Scientist: An exposed methionine sits midway along a helical site, with lysines toward one end and acidic residues toward the other. The target is a Rop-like family nitrogen fixation protein from Pseudomonadota, possibly just one domain of it.

The target sequence is MSEIDDLKAEIKKLSAKAMQAKMDLHDLSEELPINWPTIPEVAQKAHEAFAELEKKRAKLKSLETV

The starting minibinder is SIFREIEEFFIYALRVVRILARSRRLSRRDRIRIVRRLISTAKRLGAELYEAVLSDDDIDEETHRTYYEMIFEALYELYRLLRRLRRQSNQ

Predicted structure:
Amino acid sequence: MSEIDDLKAEIKKLSAKAMQAKMDLHDLSEELPINWPTIPEVAQKAHEAFAELEKKRAKLKSLETV
Amino acid sequence: SIFREIEEFFIYALRVVRILARSRRLSRRDRIRIVRRLISTAKRLGAELYEAVLSDDDIDEETHRTYYEMIFEALYELYRLLRRLRRQSNQ
Repeated sequence: MSEIDDLKAEIKKLSAKAMQAKMDLHDLSEELPINWPTIPEVAQKAHEAFAELEKKRAKLKSLETV
Repeated sequence: SIFREIEEFFIYALRVVRILARSRRLSRRDRIRIVRRLISTAKRLGAELYEAVLSDDDIDEETHRTYYEMIFEALYELYRLLRRLRRQSNQ
């Protein structure tokens, strides 16, 4: 597979991961105060997922504009 | 298929929300129990959709987003009703 095709496949999976992290964060917010000790972990997972997704989307854009 | 299951759940959940919001026959506790069961189902379907995307390269990003949004919309309405039912216990 080409580098671009591999990156697109990776972005698809990262997008799904980010959407799941978004749902987890939303669910936690709705259930508070239940599970309040998990706030740092859930927030960190969401942050990491969106940061990685953004990085890979930026890489893809750079490869497709050259 | 997971997609048909999500579609059927979305329709069913929104119908149940309307029924429970107006019900005079079910106790508040019973209505909360039903809503929580549907929330649990929505979470399971979200996890199954995620796993399907990880294992099946033919599911594109637009398809995933469409079905995720159906789950999320149903979940949003279920939590909205749950918040209303919980407030009634404080009155």

How do they meet?

Colleague: The binder's second and third helices lie along the site, with the loop between them beside the target's Lys12. The third helix passes over that methionine, Met19, then the target's Met23 and His26, and reaches its Glu30 and Glu31. All the structures and binding effects here are computed predictions, not measurements.

Scientist: Each round puts a replacement into the working design, the best so far. Does R65L impair binding?

Colleague: No, it is predicted to improve binding. Arg65, on the third helix, has no steady target contact, whereas leucine rests against the target's Met19. A compact nonpolar side chain probably suits that greasy neighbour. The binder's Asp56 also gains a backbone hydrogen bond to the target's Lys12. R65L enters the working design.

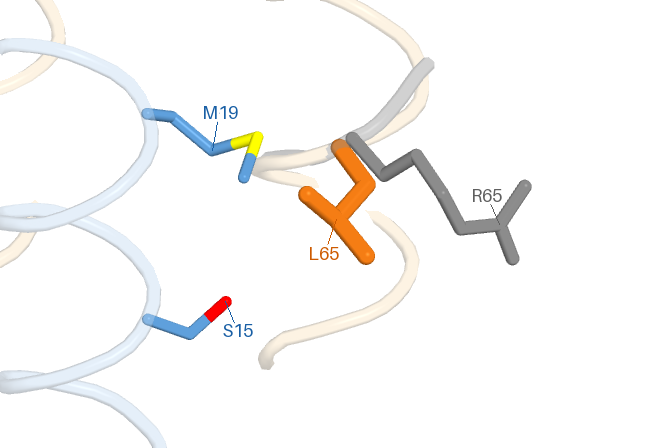
R65L beside the target's Ser15 and Met19, with the old side chain gray, the new one orange and target residues blue. These views use one predicted model apiece and draw its polar contacts as dashes; a bond that most other predictions lack is treated as absent in the text.

Scientist: Suppose someone swaps in I71K. Is that an upgrade?

Colleague: No, a large predicted downgrade. Ile71, on the third helix, only grazes the target's Met23, yet with lysine there is no reliable bound arrangement. So light a contact hardly explains that; perhaps isoleucine supports the binder's own fold. Ile71 stays.

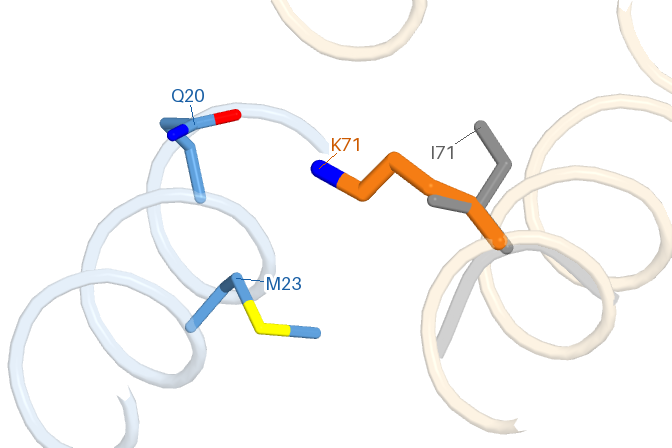
I71K near the target's Gln20 and Met23.

Scientist: Should I expect L65Y to boost binding?

Colleague: No, expect a decline. Tyrosine lies against the target's Met19, as leucine does, but contacts shift elsewhere. The target's Glu31 trades its salt bridge with the binder's Arg36 for one with Lys43, the binder's Ile71 settles against Met23, and its Glu61 stops packing against Ser15. The bulkier ring may disturb the fit, so Leu65 remains.

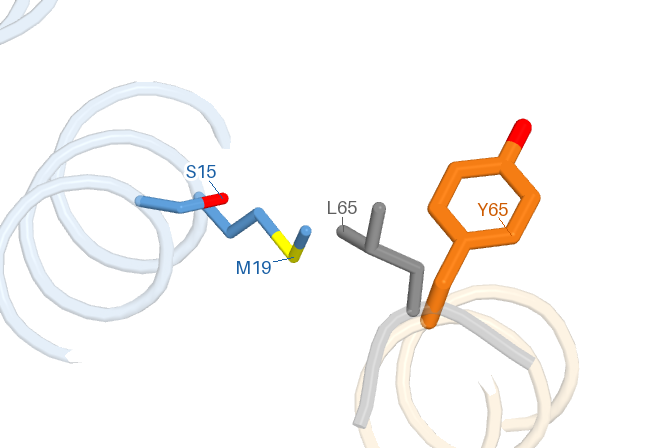
L65Y with the target's Ser15 and Met19.

Scientist: Does L65I weaken binding?

Colleague: Yes, predicted binding is weaker. Both isomers touch the target's Met19, so the contacts leave this unexplained. Isoleucine branches closer to the backbone, which may suit this helical position less well. We keep leucine.

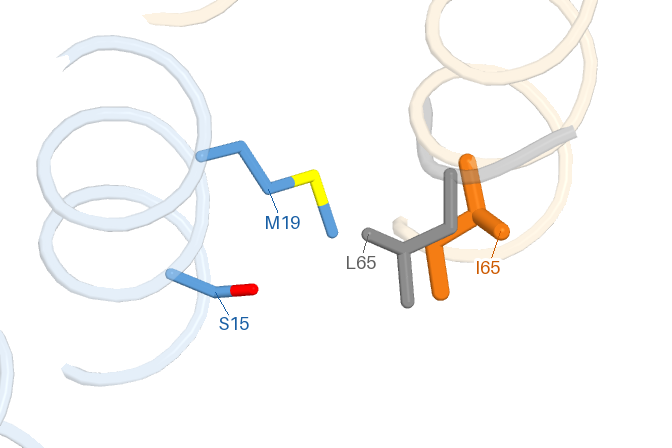
L65I alongside the target's Ser15 and Met19.

Scientist: Would L54A be an upgrade?

Colleague: No, the prediction is a steep downgrade. Leu54, on the second helix, leans on the target's Lys13, which alanine scarcely reaches. The binder's Glu61 also loses its packing against Ser15. Lysine has a long hydrocarbon stem, and leucine is probably valuable for covering it. Leu54 stays.

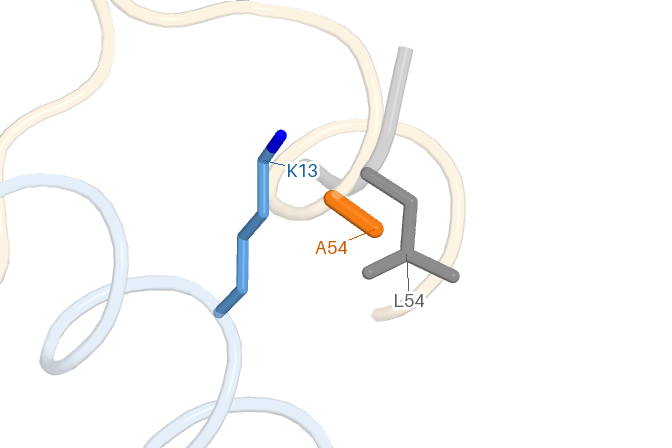
L54A opposite the target's Lys13.

Scientist: Should I expect a boost from Y68F?

Colleague: Yes, a boost is predicted. Tyr68, on the third helix, lies over the target's Met19 and Met23 and hydrogen-bonds to their backbone. Phenylalanine gives up that bonding but still covers both. Plausibly, the hydroxyl's bonds do not repay the cost of taking it out of water. Y68F joins R65L in the working design.

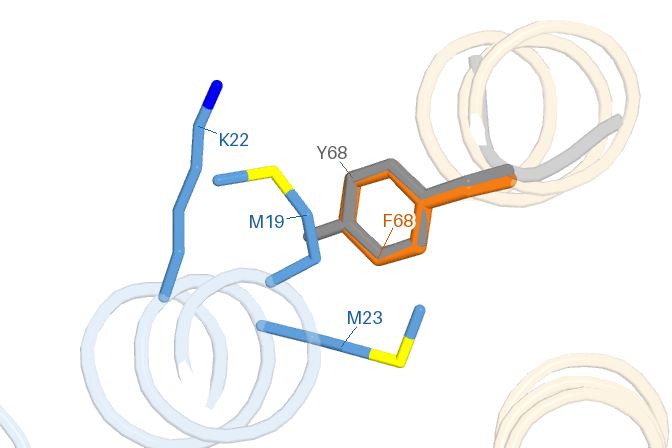
Y68F among the target's Met19, Lys22 and Met23.

Scientist: Does E61N impair binding?

Colleague: Yes, in the prediction it does. Glu61, early in the third helix, packs against and hydrogen-bonds to the target's Ser15, and forms a salt bridge with the target's Arg57. Asparagine retains only the hydrogen bond, presumably because it is shorter and uncharged. Glu61 is kept.

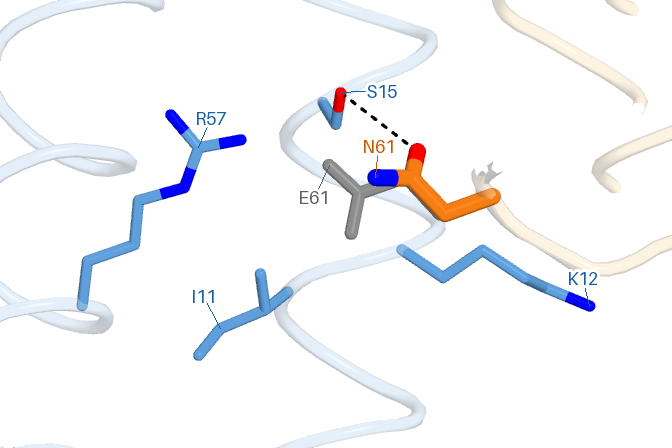
E61N with the target's Ile11, Lys12, Ser15 and Arg57.

Scientist: Suppose we put in F72S. Is that a step up?

Colleague: No, a big step down in predicted binding. Phe72, on the third helix, spans the target's Lys22, Met23 and His26, while serine just brushes Met23. The binder's Tyr79 gains a hydrogen bond to Asp27, but its Val53 and Asp56 lose their hold around Lys12 and Ala16. Removing the broad ring seems to unsettle even distant contacts, so Phe72 stays.

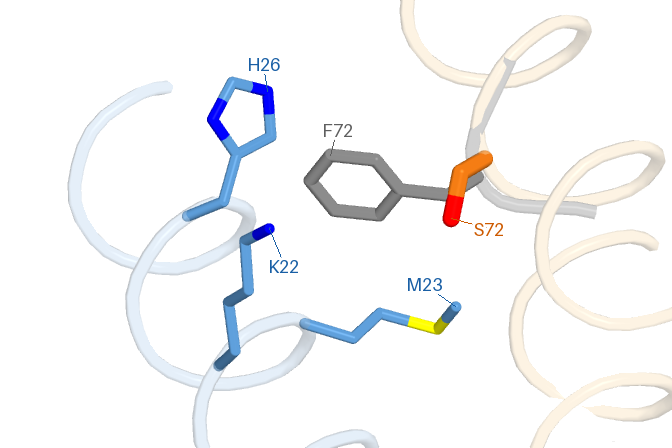
F72S facing the target's Lys22, Met23 and His26.

Scientist: Is R83I likely to boost binding?

Colleague: No, expect essentially no change. Arg83, late in the third helix, forms a salt bridge with the target's Glu30, which isoleucine hardly touches. An ion pair at the edge of a site may add little, since water competes for both charges. The working design keeps arginine.

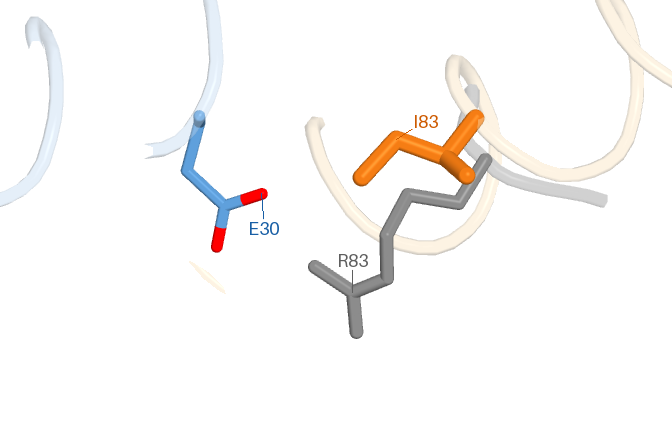
R83I near the target's Glu30.

Scientist: Does R83N hurt binding?

Colleague: No, predicted binding is left intact. Asparagine exchanges the salt bridge for a hydrogen bond to the same target residue, Glu30. Charged, polar and nonpolar side chains all fare alike here, suggesting a tolerant position. Arg83 remains.

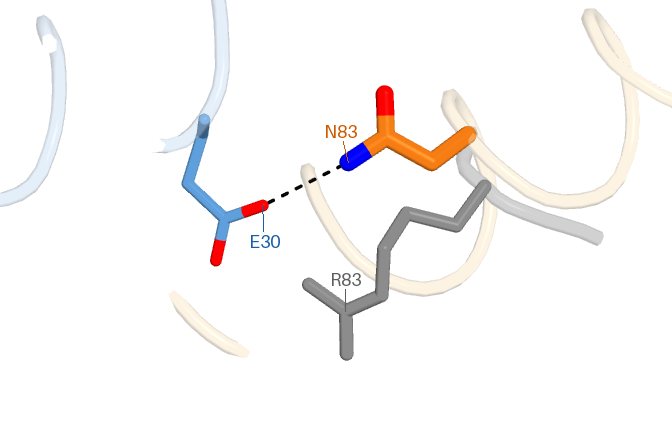
R83N beside the target's Glu30.

Scientist: Would swapping in D57N be an upgrade?

Colleague: No, the prediction is more of a wash. The binder's Asp57, in the loop, only skims the target's Lys12, and asparagine does the same. Its negative charge apparently contributes little despite the nearby lysine. The replacement is not adopted.

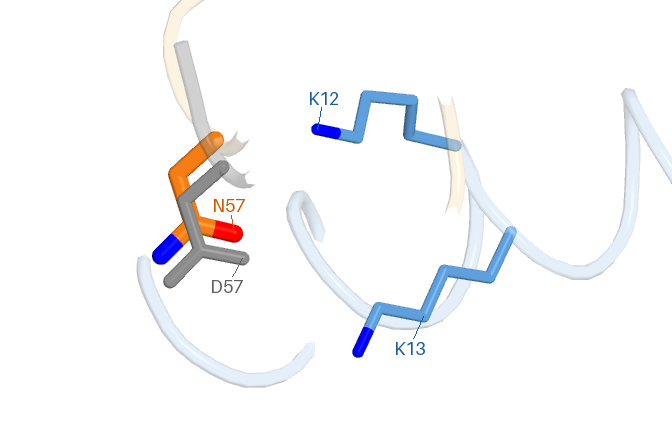
D57N near the target's Lys12 and Lys13.

Scientist: Should I expect F68I to strengthen binding?

Colleague: No, expect about the same. Isoleucine keeps the ring's contact with the target's Met19 but not Met23. The binder's Phe72 shifts from His26 toward Met19, and its Tyr79 stops packing against Glu31. Meanwhile, its Lys43 gains a salt bridge to Asp27 and its Glu61 meets Lys12. These changes may cancel out, and a ring seems optional here. Phe68 stays.

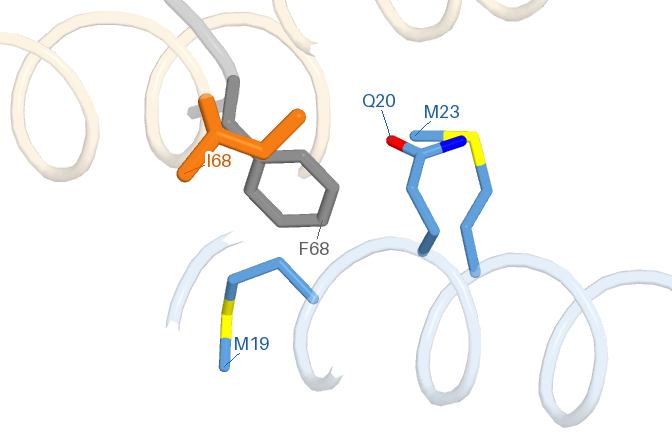
F68I with the target's Met19, Gln20 and Met23.

Scientist: Does Y50D impair binding?

Colleague: Yes, severely, according to the prediction. Tyr50, on the second helix, covers the target's Ala16, Lys17 and Gln20. With aspartate, no dependable complex emerges. Although lysines are close, a short charged side chain probably cannot cover this patch and is costly to bury. Tyr50 is retained.

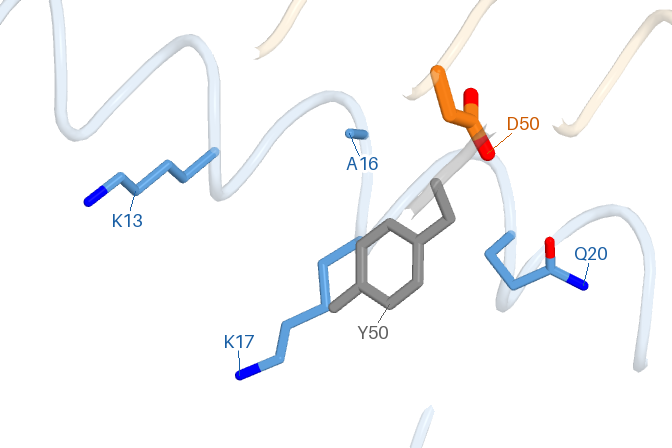
Y50D by the target's Lys13, Ala16, Lys17 and Gln20.

Scientist: Suppose someone tries L75K. Is that an upgrade?

Colleague: No, it is computed to be roughly even. Leu75, on the third helix, rests on the target's Met23; lysine instead makes a salt bridge with Asp27. The binder's His64 moves from Met19 toward Lys12 and Ser15, its Phe68 reaches Ala16, and its Tyr79 loses packing against Glu31. Lying between nonpolar and acidic neighbours, position 75 seems able to use either. Leucine stays.

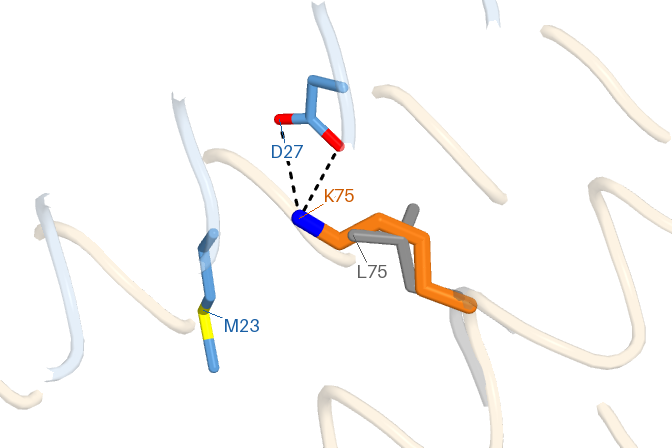
L75K with the target's Met23 and Asp27.

Scientist: Should I expect Y50K to boost binding?

Colleague: No, expect little difference. Lysine preserves tyrosine's contacts with the target's Ala16 and Gln20, while the binder's Leu54 takes over at Lys17. Set beside aspartate, this suggests that position 50 needs reach and hydrocarbon surface, which either a ring or a lysine stem can supply. We keep Tyr50.

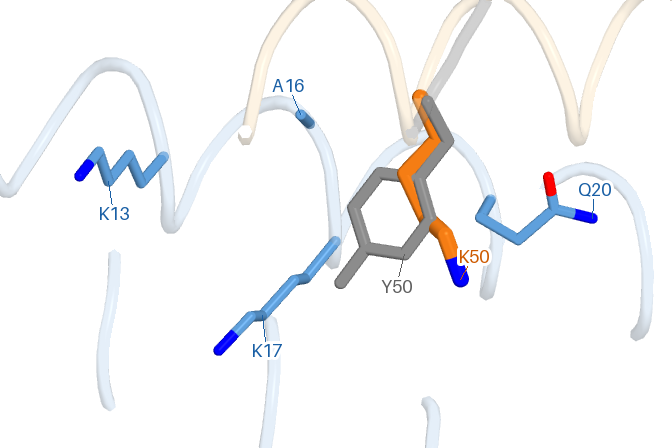
Y50K by the target's Lys13, Ala16, Lys17 and Gln20.

Scientist: Does L65W impair binding?

Colleague: Yes, predicted binding falls sharply. Like leucine, tryptophan contacts the target's Met19. The binder's Phe68 and Glu69 newly engage Lys22, but its Val53 comes off Ala16 and its Tyr79 stops packing against Asp27. As with tyrosine, the bulk may shift the binder's seating. Merely touching Met19 is not enough, and Leu65 stays.

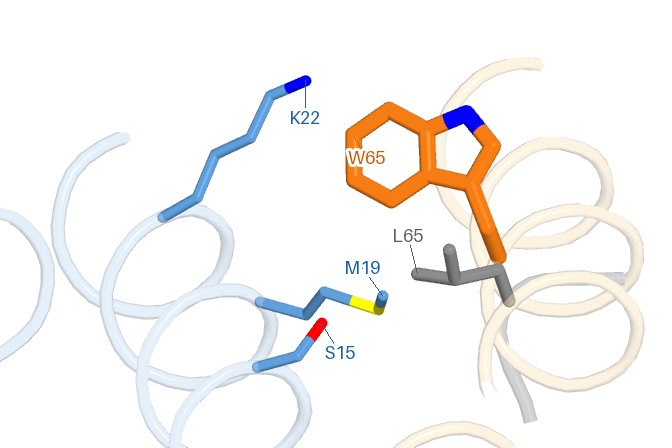
L65W among the target's Ser15, Met19 and Lys22.

Scientist: Suppose we swap in D60T. Would that be an upgrade?

Colleague: Yes, a predicted upgrade. Aspartate and threonine at this loop position both make only glancing contact with the target's Lys12. However, the binder's Val53 gains a backbone hydrogen bond to that lysine, and its Glu61 now packs against it. Threonine may act indirectly, by adjusting the turn into the third helix. D60T goes into the working design.

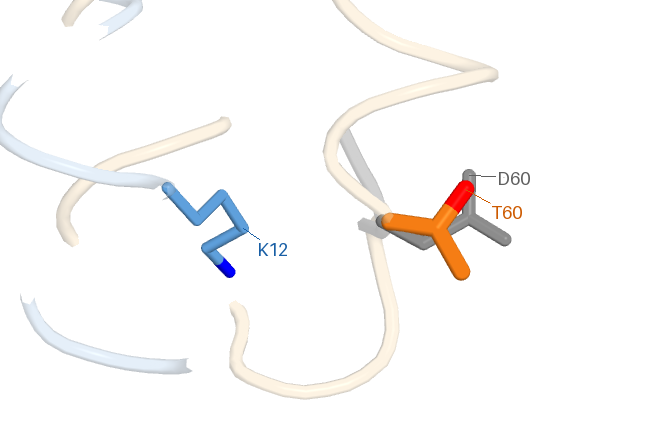
D60T near the target's Lys12.

Scientist: Should I expect Y79F to boost binding?

Colleague: No, expect a large decline. Tyr79, on the third helix, lies against the target's His26, Asp27, Glu30 and Glu31, and hydrogen-bonds to Glu31. Phenylalanine keeps the other packing but loses Glu31 entirely, and the binder's Val53 loses its bond to Lys12. Unlike the hydroxyl at position 68, this one has an acidic partner, which probably makes it worth having. Tyr79 stays.

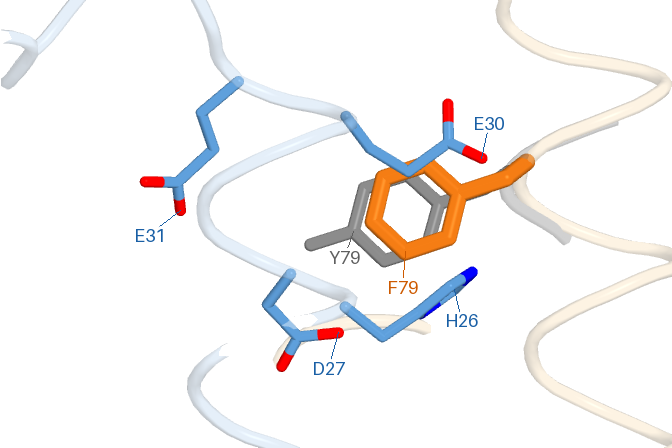
Y79F against the target's His26, Asp27, Glu30 and Glu31.

Scientist: Which design comes out best overall?

Colleague: The one carrying D60T+R65L+Y68F. It is predicted to bind far better than the start, with a confidently modelled interface.

Its sequence is SIFREIEEFFIYALRVVRILARSRRLSRRDRIRIVRRLISTAKRLGAELYEAVLSDDDITEETHLTYFEMIFEALYELYRLLRRLRRQSNQ

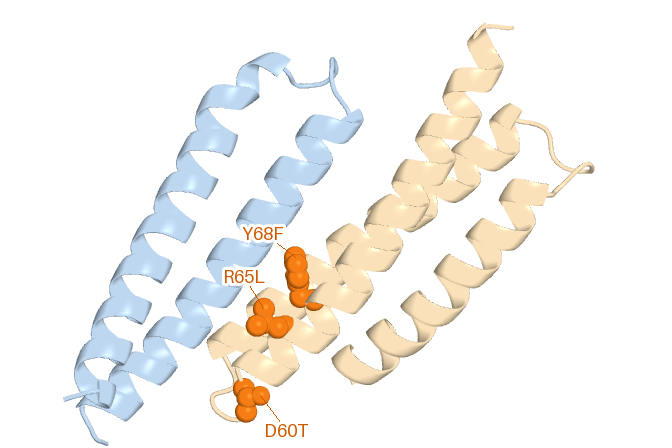
The whole final complex, with the target pale blue, the binder pale orange and side chains that differ from the start as orange spheres.

Scientist: So what does this target want from a binder?

Colleague: The predictions favor nonpolar cover across the target's Met19, Met23 and His26: leucine at binder position 65, phenylalanine or isoleucine at 68, and a broad ring at 72, with Ile71 kept alongside. Toward the target's lysines, they favor a long side chain at binder position 50, Leu54 against Lys13, and threonine at 60, with the loop backbone holding Lys12. The polar contacts to preserve are the binder's Glu61 with the target's Ser15 and Arg57, and the binder's Tyr79 hydroxyl with Glu31. Binder positions 57, 75 and 83 tolerate the alternatives tried.

The predictions argue against aromatic bulk, isoleucine or arginine at binder position 65, small side chains at 54 and 72, aspartate at 50, lysine at 71 and asparagine at 61. They also disfavor a tyrosine hydroxyl among the methionines at 68, and the loss of one among the acids at 79.